Antibody Fv mutations against ribosomal silencing factor RsfS

The target is ribosomal silencing factor RsfS from Lentisphaerota: MSVKKEETKKALQKLNPQELASLCAEIAEDRKAENIIQLRMTELSSLADYFVLCTGNSEPHIRAISERIARDVRERTGKHARSVEGTPESKWMVIDLGDVIVHILSPEMRELYQIESLWGDAPKVDAVKKLKKASSRKKKSETAG

The starting Fv, numbered sequentially along each chain: VH: EVQLEQSGAELMKPGASVKISCKATGYDFTDYYIEWIKQRPGHSLEWIGEINPYSGDTYYNEKVKGKVTFTADASSNTAYMQLSSLTSEDSAVYYCARTRGTSNYWGQGTTLTVSS VL: DIELTQSPATLSVTPGDSVSLSCRASQSVSFLLHWYQQKSHESPRLLIKYFDLLSSGIPSRFSGSGSGTDFTLSINSVETEDFGVYFCQQLLQYPKTFGGGTKLDIK

In silico complex, binder last:
Amino acid sequence: MSVKKEETKKALQKLNPQELASLCAEIAEDRKAENIIQLRMTELSSLADYFVLCTGNSEPHIRAISERIARDVRERTGKHARSVEGTPESKWMVIDLGDVIVHILSPEMRELYQIESLWGDAPKVDAVKKLKKASSRKKKSETAG
Amino acid sequence: EVQLEQSGAELMKPGASVKISCKATGYDFTDYYIEWIKQRPGHSLEWIGEINPYSGDTYYNEKVKGKVTFTADASSNTAYMQLSSLTSEDSAVYYCARTRGTSNYWGQGTTLTVSS
Amino acid sequence: DIELTQSPATLSVTPGDSVSLSCRASQSVSFLLHWYQQKSHESPRLLIKYFDLLSSGIPSRFSGSGSGTDFTLSINSVETEDFGVYFCQQLLQYPKTFGGGTKLDIK
């Protein structure tokens, strides 16, 4: 039992950006984060390849999700977070893993910014989805506000 | 430790071409993108575009399409921006910046003056 | 292209005053907005990431707030070192446009 765990732990995984994003999402799910999505960001290119967004329901929950992701990614891949920013008290934490950025938000922060509506449908939005979003001319500022 | 050192000021005639360099030190050059920003005197910052030094892939602001060309040389850790067919509207300070994730570092700027 | 409108264009204050600088986007940029400070003869410096995350080394008197289309940079108790020009930038879509800037002058 413990020998197999040590051998598995020592076999660091080399993950591409999509695989790293999926690992972060798996860890978040294991920590009972809600509304977990992956957004493909490659057309922005200057930020990351993927965002992983999830919701924590309390300050301790946000902290637990953040700490587990940083720990398990390090243990399984050898990759250390370049930074961990924000606080559980601020209701928004960000883990910068280079090609992948993880956002952990309270329900209030998530609703306030309407993150999913900006990239359209499912977490597997590709370059076409970004272009479609950029070409959308549903400019609410004209009449409704 | 992270530094982006740009080439020196340029004084050019209309119609000429110029190449501005941005030498990176203190990090793995291919792990981050290099973006270019223009600032005319008394004006705001204008995003010109970016290059992925690993792949060579570029994205240009439509407003500068045909005006600028980005290249990168991983062997010298240097990114380049070439401006062609210079006019007085190209007189500005040009910045390179390293960006990715939550980090952002800027070069010192290169002043380009185009006058007849 | 997403337009960012900053106001006011110039703001003159006495050290110790608290101020707010506005950035309004022509369409929602969600949380993908950065704030920069540019002092005379210097490169821009990233102050705030993703509307409200302070960059390393930035004093806590700086803060961001806002949502979707309306963003605010606040400086609590302005110091003489804070004067300069402040720019916002959206990162949601190409081109990654900047606002026109707000010049903060010390009276």

All structures and effects here were computed, and none was measured by experiment.

Trial 1. Once heavy-chain R100G was made, the Fv was predicted to grip the target far more loosely than the reference (the best design so far, here the starting one). In CDR-H3, Arg100 had packed against target Ala48 and formed salt bridges with target Asp49 and Asp99. Glycine can do neither and also makes a loop more flexible, which probably explains why the variant found no reliable pose.

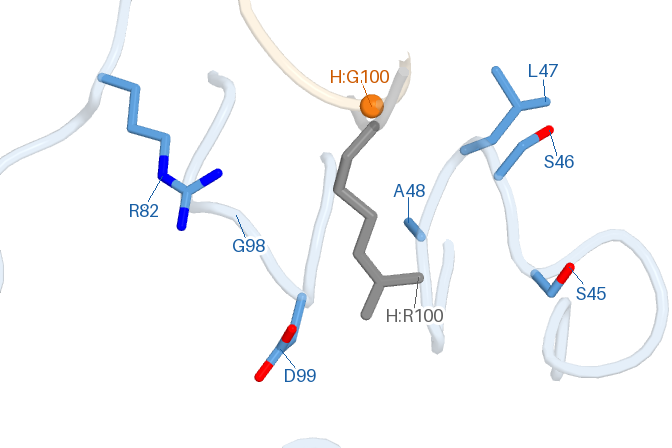
Heavy-chain R100G overlaid on the earlier pose near target Ala48 and Asp99, with the old side chain gray, the new one orange and target residues blue. These views use one predicted model apiece and draw its polar contacts as dashes; the description keeps to bonds found in a majority of the models.

Trial 2. Judged against the reference, light-chain S30Y gave greatly diminished predicted binding. Ser30 in CDR-L1 had hydrogen-bonded to the backbone of target Tyr113 and rested against target Leu118. The tyrosine variant could not be placed with confidence. A serine hydroxyl sits close to its own main chain, and I suspect a large ring did not fit in that space.

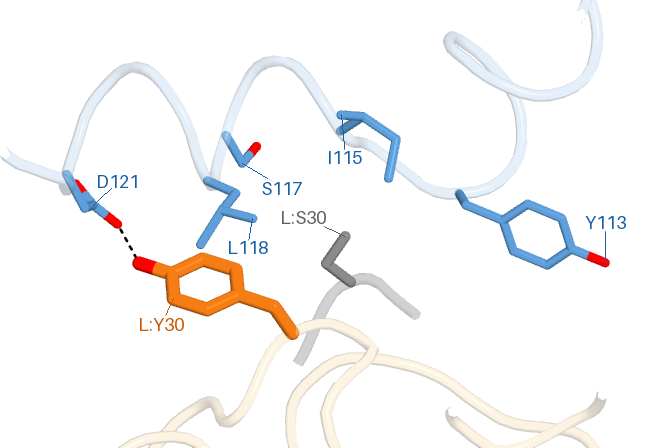
Light-chain S30Y beside target Tyr113, Ile115 and Leu118.

Trial 3. Following light-chain F31L, the modelled complex was much less stable. Phe31, also in CDR-L1, had nestled among target Phe51, Trp92, His103 and Tyr113. With leucine, no dependable binding arrangement emerged. Hydrophobicity alone was apparently insufficient here, since a smaller, branched side chain lacks the broad, flat face that suits an aromatic cluster.

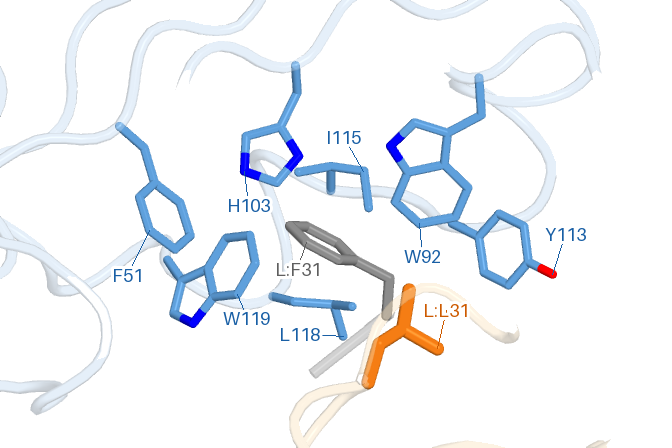
Light-chain F31L among target Phe51, Trp92, His103 and Tyr113.

Trial 4. The heavy-chain Y32F variant's predicted grip was far looser than before. Tyr32 in CDR-H1 had both lain against target Arg82 and hydrogen-bonded to it, whereas the variant's pose was uncertain. Phenylalanine differs only by the missing hydroxyl, which suggests that a polar tip mattered beside this charged residue.

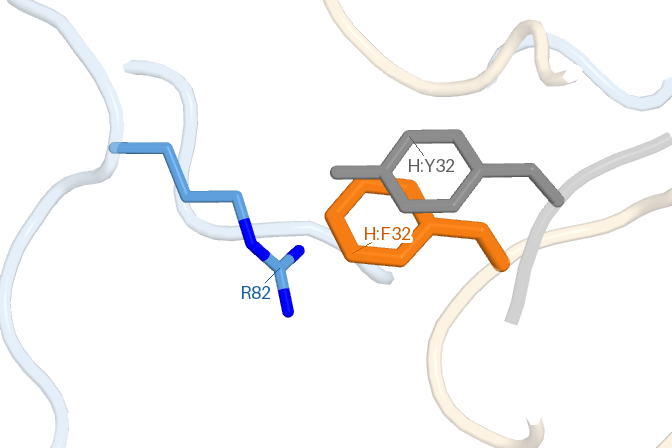
Heavy-chain Y32F next to target Arg82.

Trial 5. Next came heavy-chain S55D, predicted to bind more tightly than the reference. Neither serine nor aspartate at this CDR-H2 position made a lasting target contact, and light-chain Ser67 lost its packing against target Leu112, so the contacts did not explain the gain. Long-range attraction to the target's lysine-rich tail is one possibility, but only a guess. This variant became the reference.

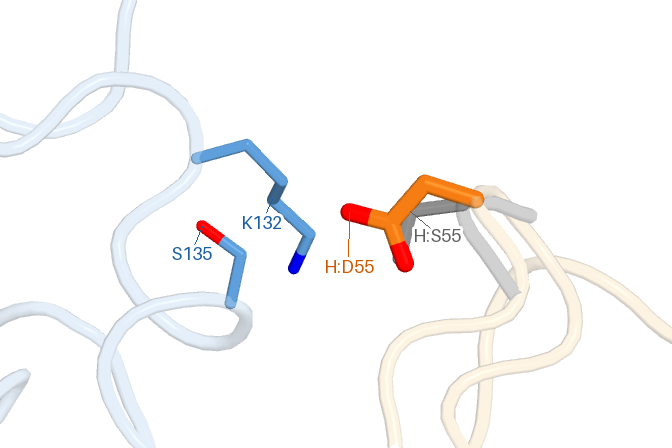
Heavy-chain S55D with target Lys132 and Ser135, the earlier binder overlaid on the new pose.

Trial 6. With light-chain S30N in place, the Fv was expected to hold the target much more loosely than the reference did. In that reference, Ser30 had simply packed against target Leu118, and asparagine left the docking unresolved. Since both a modest amide and a large ring had now fared badly, the likeliest reading was that this spot had little room for anything bigger than serine.

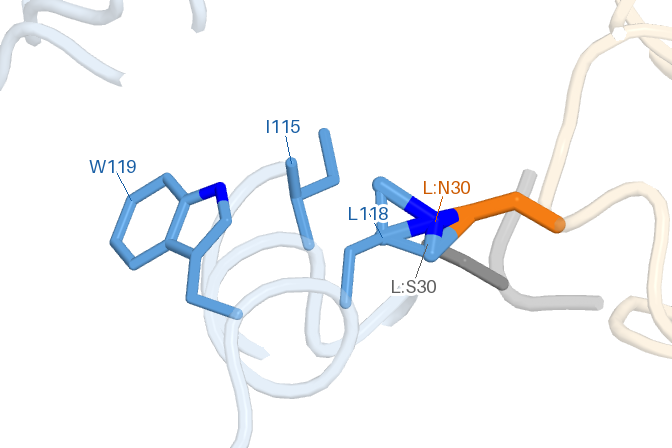
Light-chain S30N near target Ile115, Leu118 and Trp119.

Trial 7. Relative to the reference, heavy-chain Y33W sharply reduced computed binding. Tyr33 in CDR-H1 had leaned on target Ser46, part of a loop that both Fv chains contacted. The tryptophan variant yielded no trustworthy pose. Its wider, two-ring side chain may have crowded that loop, although loss of the tyrosine hydroxyl could also have contributed.

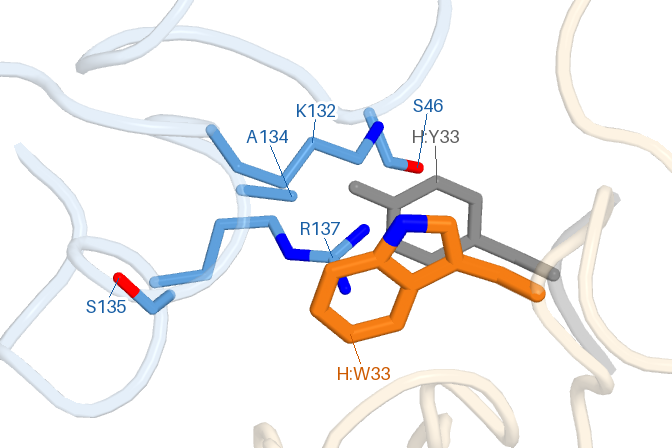
Heavy-chain Y33W overlaid on the earlier pose, with target Ser46, Ala134 and Arg137.

Trial 8. After light-chain D52P, the complex was predicted to be more stable. Asp52 in CDR-L2 had made no consistent contact, whereas proline packed against target Trp92 and Tyr113. Light-chain Phe31 also picked up target Leu53, while light-chain Phe51 lost target Trp92. The gain plausibly came from replacing a charge with a nonpolar surface next to two aromatic rings. D52P joined S55D in the reference.

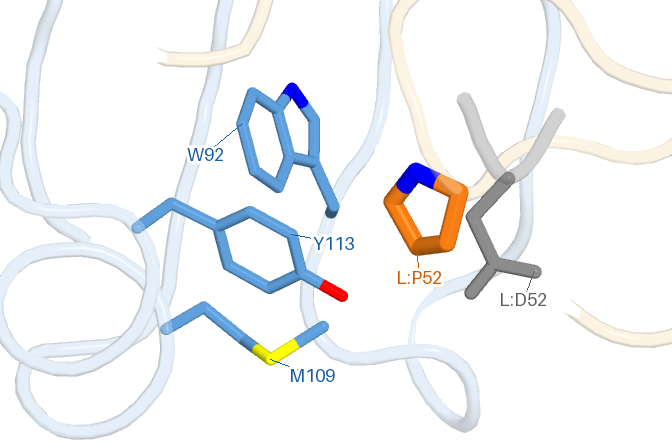
Light-chain D52P beside target Trp92, Met109 and Tyr113.

Trial 9. The heavy-chain R100I variant's modelled hold on the target was much weaker than before. Arg100 had been hydrogen-bonding to the backbone of target Ser46, in addition to its Ala48 packing and its salt bridges to Asp49 and Asp99. Isoleucine offered bulk without charge and, like glycine, gave no convincing pose. Together the two mutations suggested that this acidic patch needed arginine's reach and positive charge.

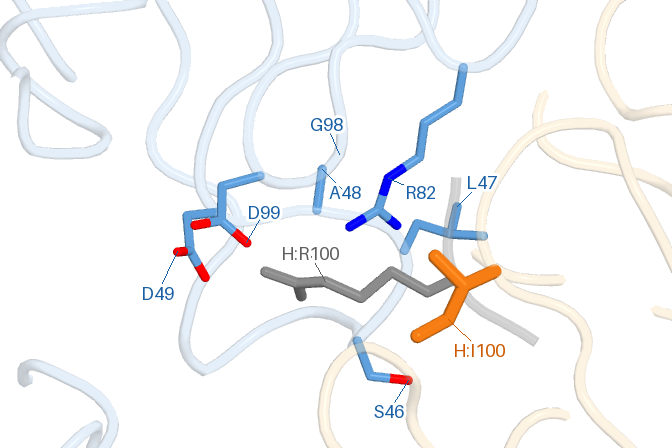
Heavy-chain R100I overlaid on the earlier pose, near target Ser46, Ala48, Asp49 and Asp99.

Trial 10. Light-chain L53E came out as probably far looser than the reference in the predictions. Leu53 in CDR-L2 had packed against Val94 on a target strand, and the glutamate variant did not settle into a clear position. It likely paid twice, by giving up a hydrophobic contact and by bringing a negative charge close to target Glu85.

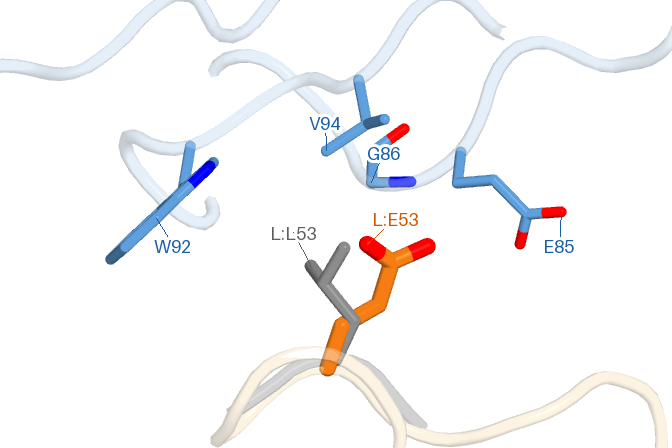
Light-chain L53E overlaid on the earlier pose, near target Glu85, Trp92 and Val94.

Trial 11. Once light-chain L32I was introduced, the predicted grip was about as tight as that of the reference. Leu32 in CDR-L1 had touched target Leu47 and Phe51, while isoleucine kept only Phe51. An equally large aliphatic side chain seemed adequate despite its different branching, and the Leu47 contact looked dispensable. The reference kept leucine.

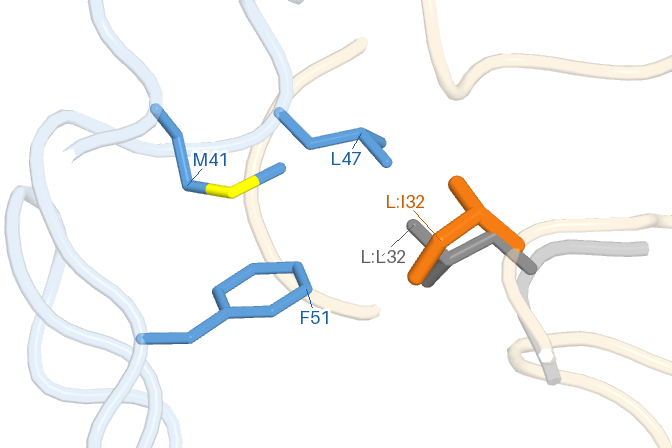
Light-chain L32I with target Met41, Leu47 and Phe51.

Trial 12. Compared with the reference, light-chain P52L made no real difference to predicted binding. Leucine retained proline's packing on target Trp92 but not on Tyr113. Elsewhere, hydrogen bonds appeared from heavy-chain Tyr32 to target Arg82, light-chain Ser28 to target Ser117, and light-chain Ser30 to the target Tyr113 backbone. Packing was lost between heavy-chain Thr102 and target Glu85, light-chain Phe31 and target Trp92, and light-chain Leu32 and target Leu47. The tie suggested that nonpolar character mattered more here than proline's rigidity. Proline stayed.

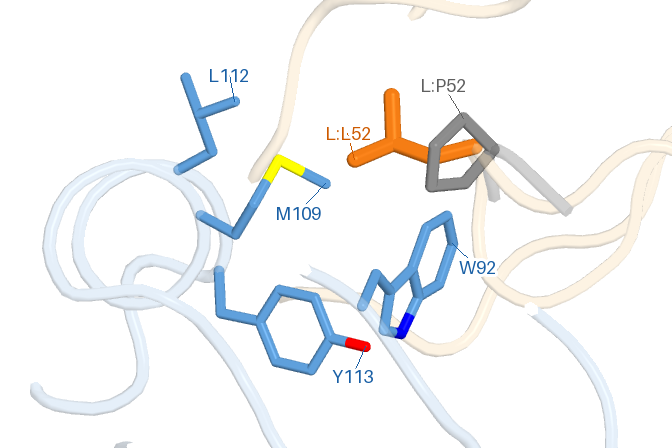
Light-chain P52L near target Trp92, Leu112 and Tyr113.

Trial 13. Following light-chain Y50L, the computed complex was about equally stable. Tyr50 in CDR-L2 had packed against target Leu47 and His103, and leucine reached only Leu47. Heavy-chain Thr102 again lost its packing on target Glu85, as did light-chain Leu32 on target Leu47. Unlike light-chain position 31, this site apparently managed with an aliphatic side chain. The mutation was not carried forward.

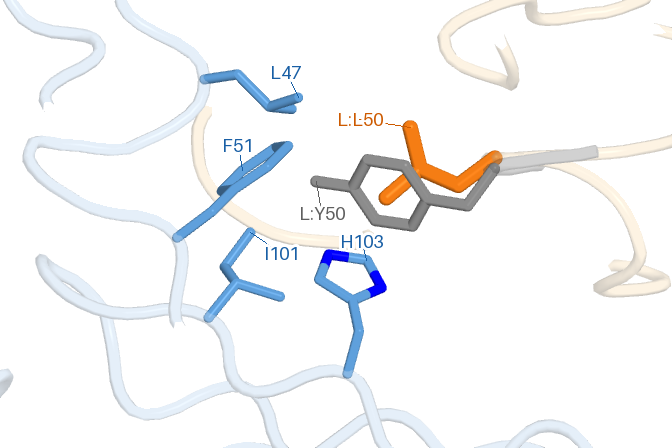
Light-chain Y50L with target Leu47, Ile101 and His103.

Trial 14. The heavy-chain T58E variant's predicted grip was tighter than before. Thr58 in CDR-H2 had no stable target contact, and glutamate only grazed target Arg137. Heavy-chain Asp31 gained packing against target Arg82, while light-chain Leu32 lost target Leu47. As with S55D, added negative charge may have complemented the basic tail, but so faint a contact could not establish that. T58E was added to the reference.

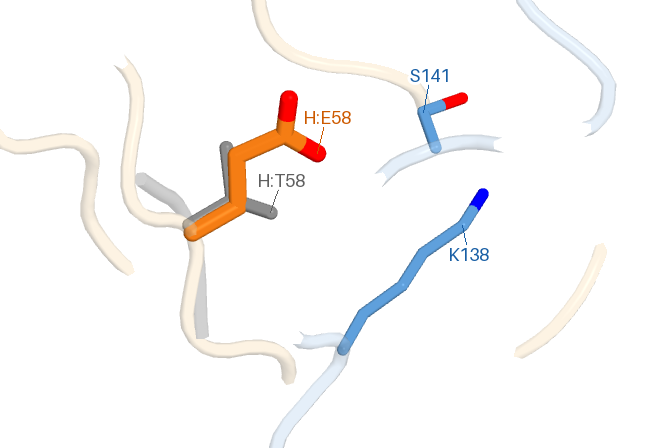
Heavy-chain T58E with target Lys138 and Ser141, the earlier binder overlaid on the new pose.

Trial 15. Light-chain F51G was probably indistinguishable from the reference in modelled binding. Phe51 in CDR-L2 had packed against target Glu85, Trp92 and Val94, whereas glycine merely brushed target Tyr113. Light-chain Tyr50 gained a contact with target His103, which may have compensated in part, but the contacts did not really explain why losing a whole ring cost so little. The reference kept phenylalanine.

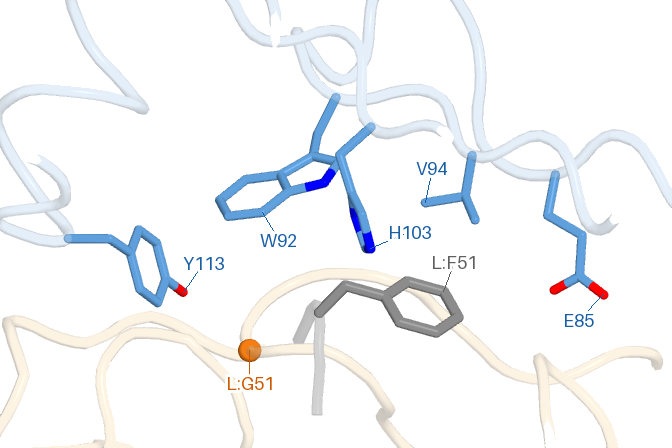
Light-chain F51G near target Glu85, Trp92, Val94 and Tyr113.

The best design overall came from trial 14 and carried heavy-chain S55D and T58E plus light-chain D52P. It had a confidently modelled interface and was predicted to bind far better than the starting Fv: VH: EVQLEQSGAELMKPGASVKISCKATGYDFTDYYIEWIKQRPGHSLEWIGEINPYDGDEYYNEKVKGKVTFTADASSNTAYMQLSSLTSEDSAVYYCARTRGTSNYWGQGTTLTVSS VL: DIELTQSPATLSVTPGDSVSLSCRASQSVSFLLHWYQQKSHESPRLLIKYFPLLSSGIPSRFSGSGSGTDFTLSINSVETEDFGVYFCQQLLQYPKTFGGGTKLDIK

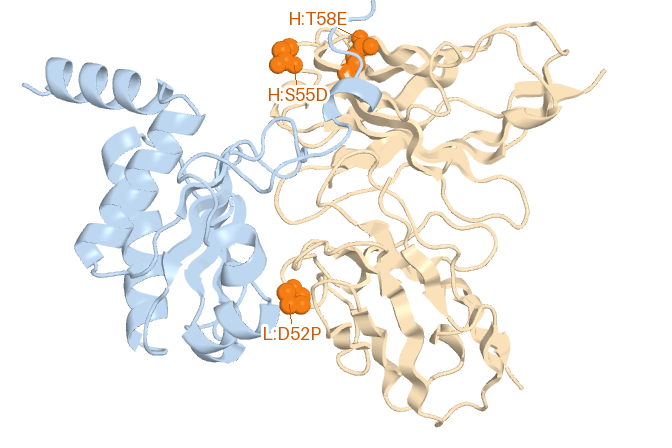
The final complex, with the target pale blue, the Fv pale orange and the side chains that differ from the start as orange spheres.

For this target, the predictions favored keeping two anchors: heavy-chain Arg100 against target Asp49 and Asp99, and light-chain Phe31 in the aromatic cluster of target Phe51, Trp92, His103 and Tyr113. They also favored tyrosines at heavy-chain 32 and 33, facing target Arg82 and Ser46, a small serine at light-chain 30, and hydrophobic leucine at light-chain 53. Heavy-chain Gly101 and Thr102 and light-chain Lys49, Tyr94 and Lys96 supplied further polar contacts in the final model, but were never varied.

The predicted gains came from a nonpolar residue at light-chain 52, where proline and leucine served about equally against target Trp92, and from acidic residues at heavy-chain 55 and 58, for less certain reasons. Light-chain positions 32, 50 and 51 each tolerated the one alternative tried. The predictions argued against removing the Arg100 charge, the Phe31 ring or the heavy-chain Tyr32 hydroxyl, enlarging light-chain Ser30 or heavy-chain Tyr33, and placing an acid at light-chain 53.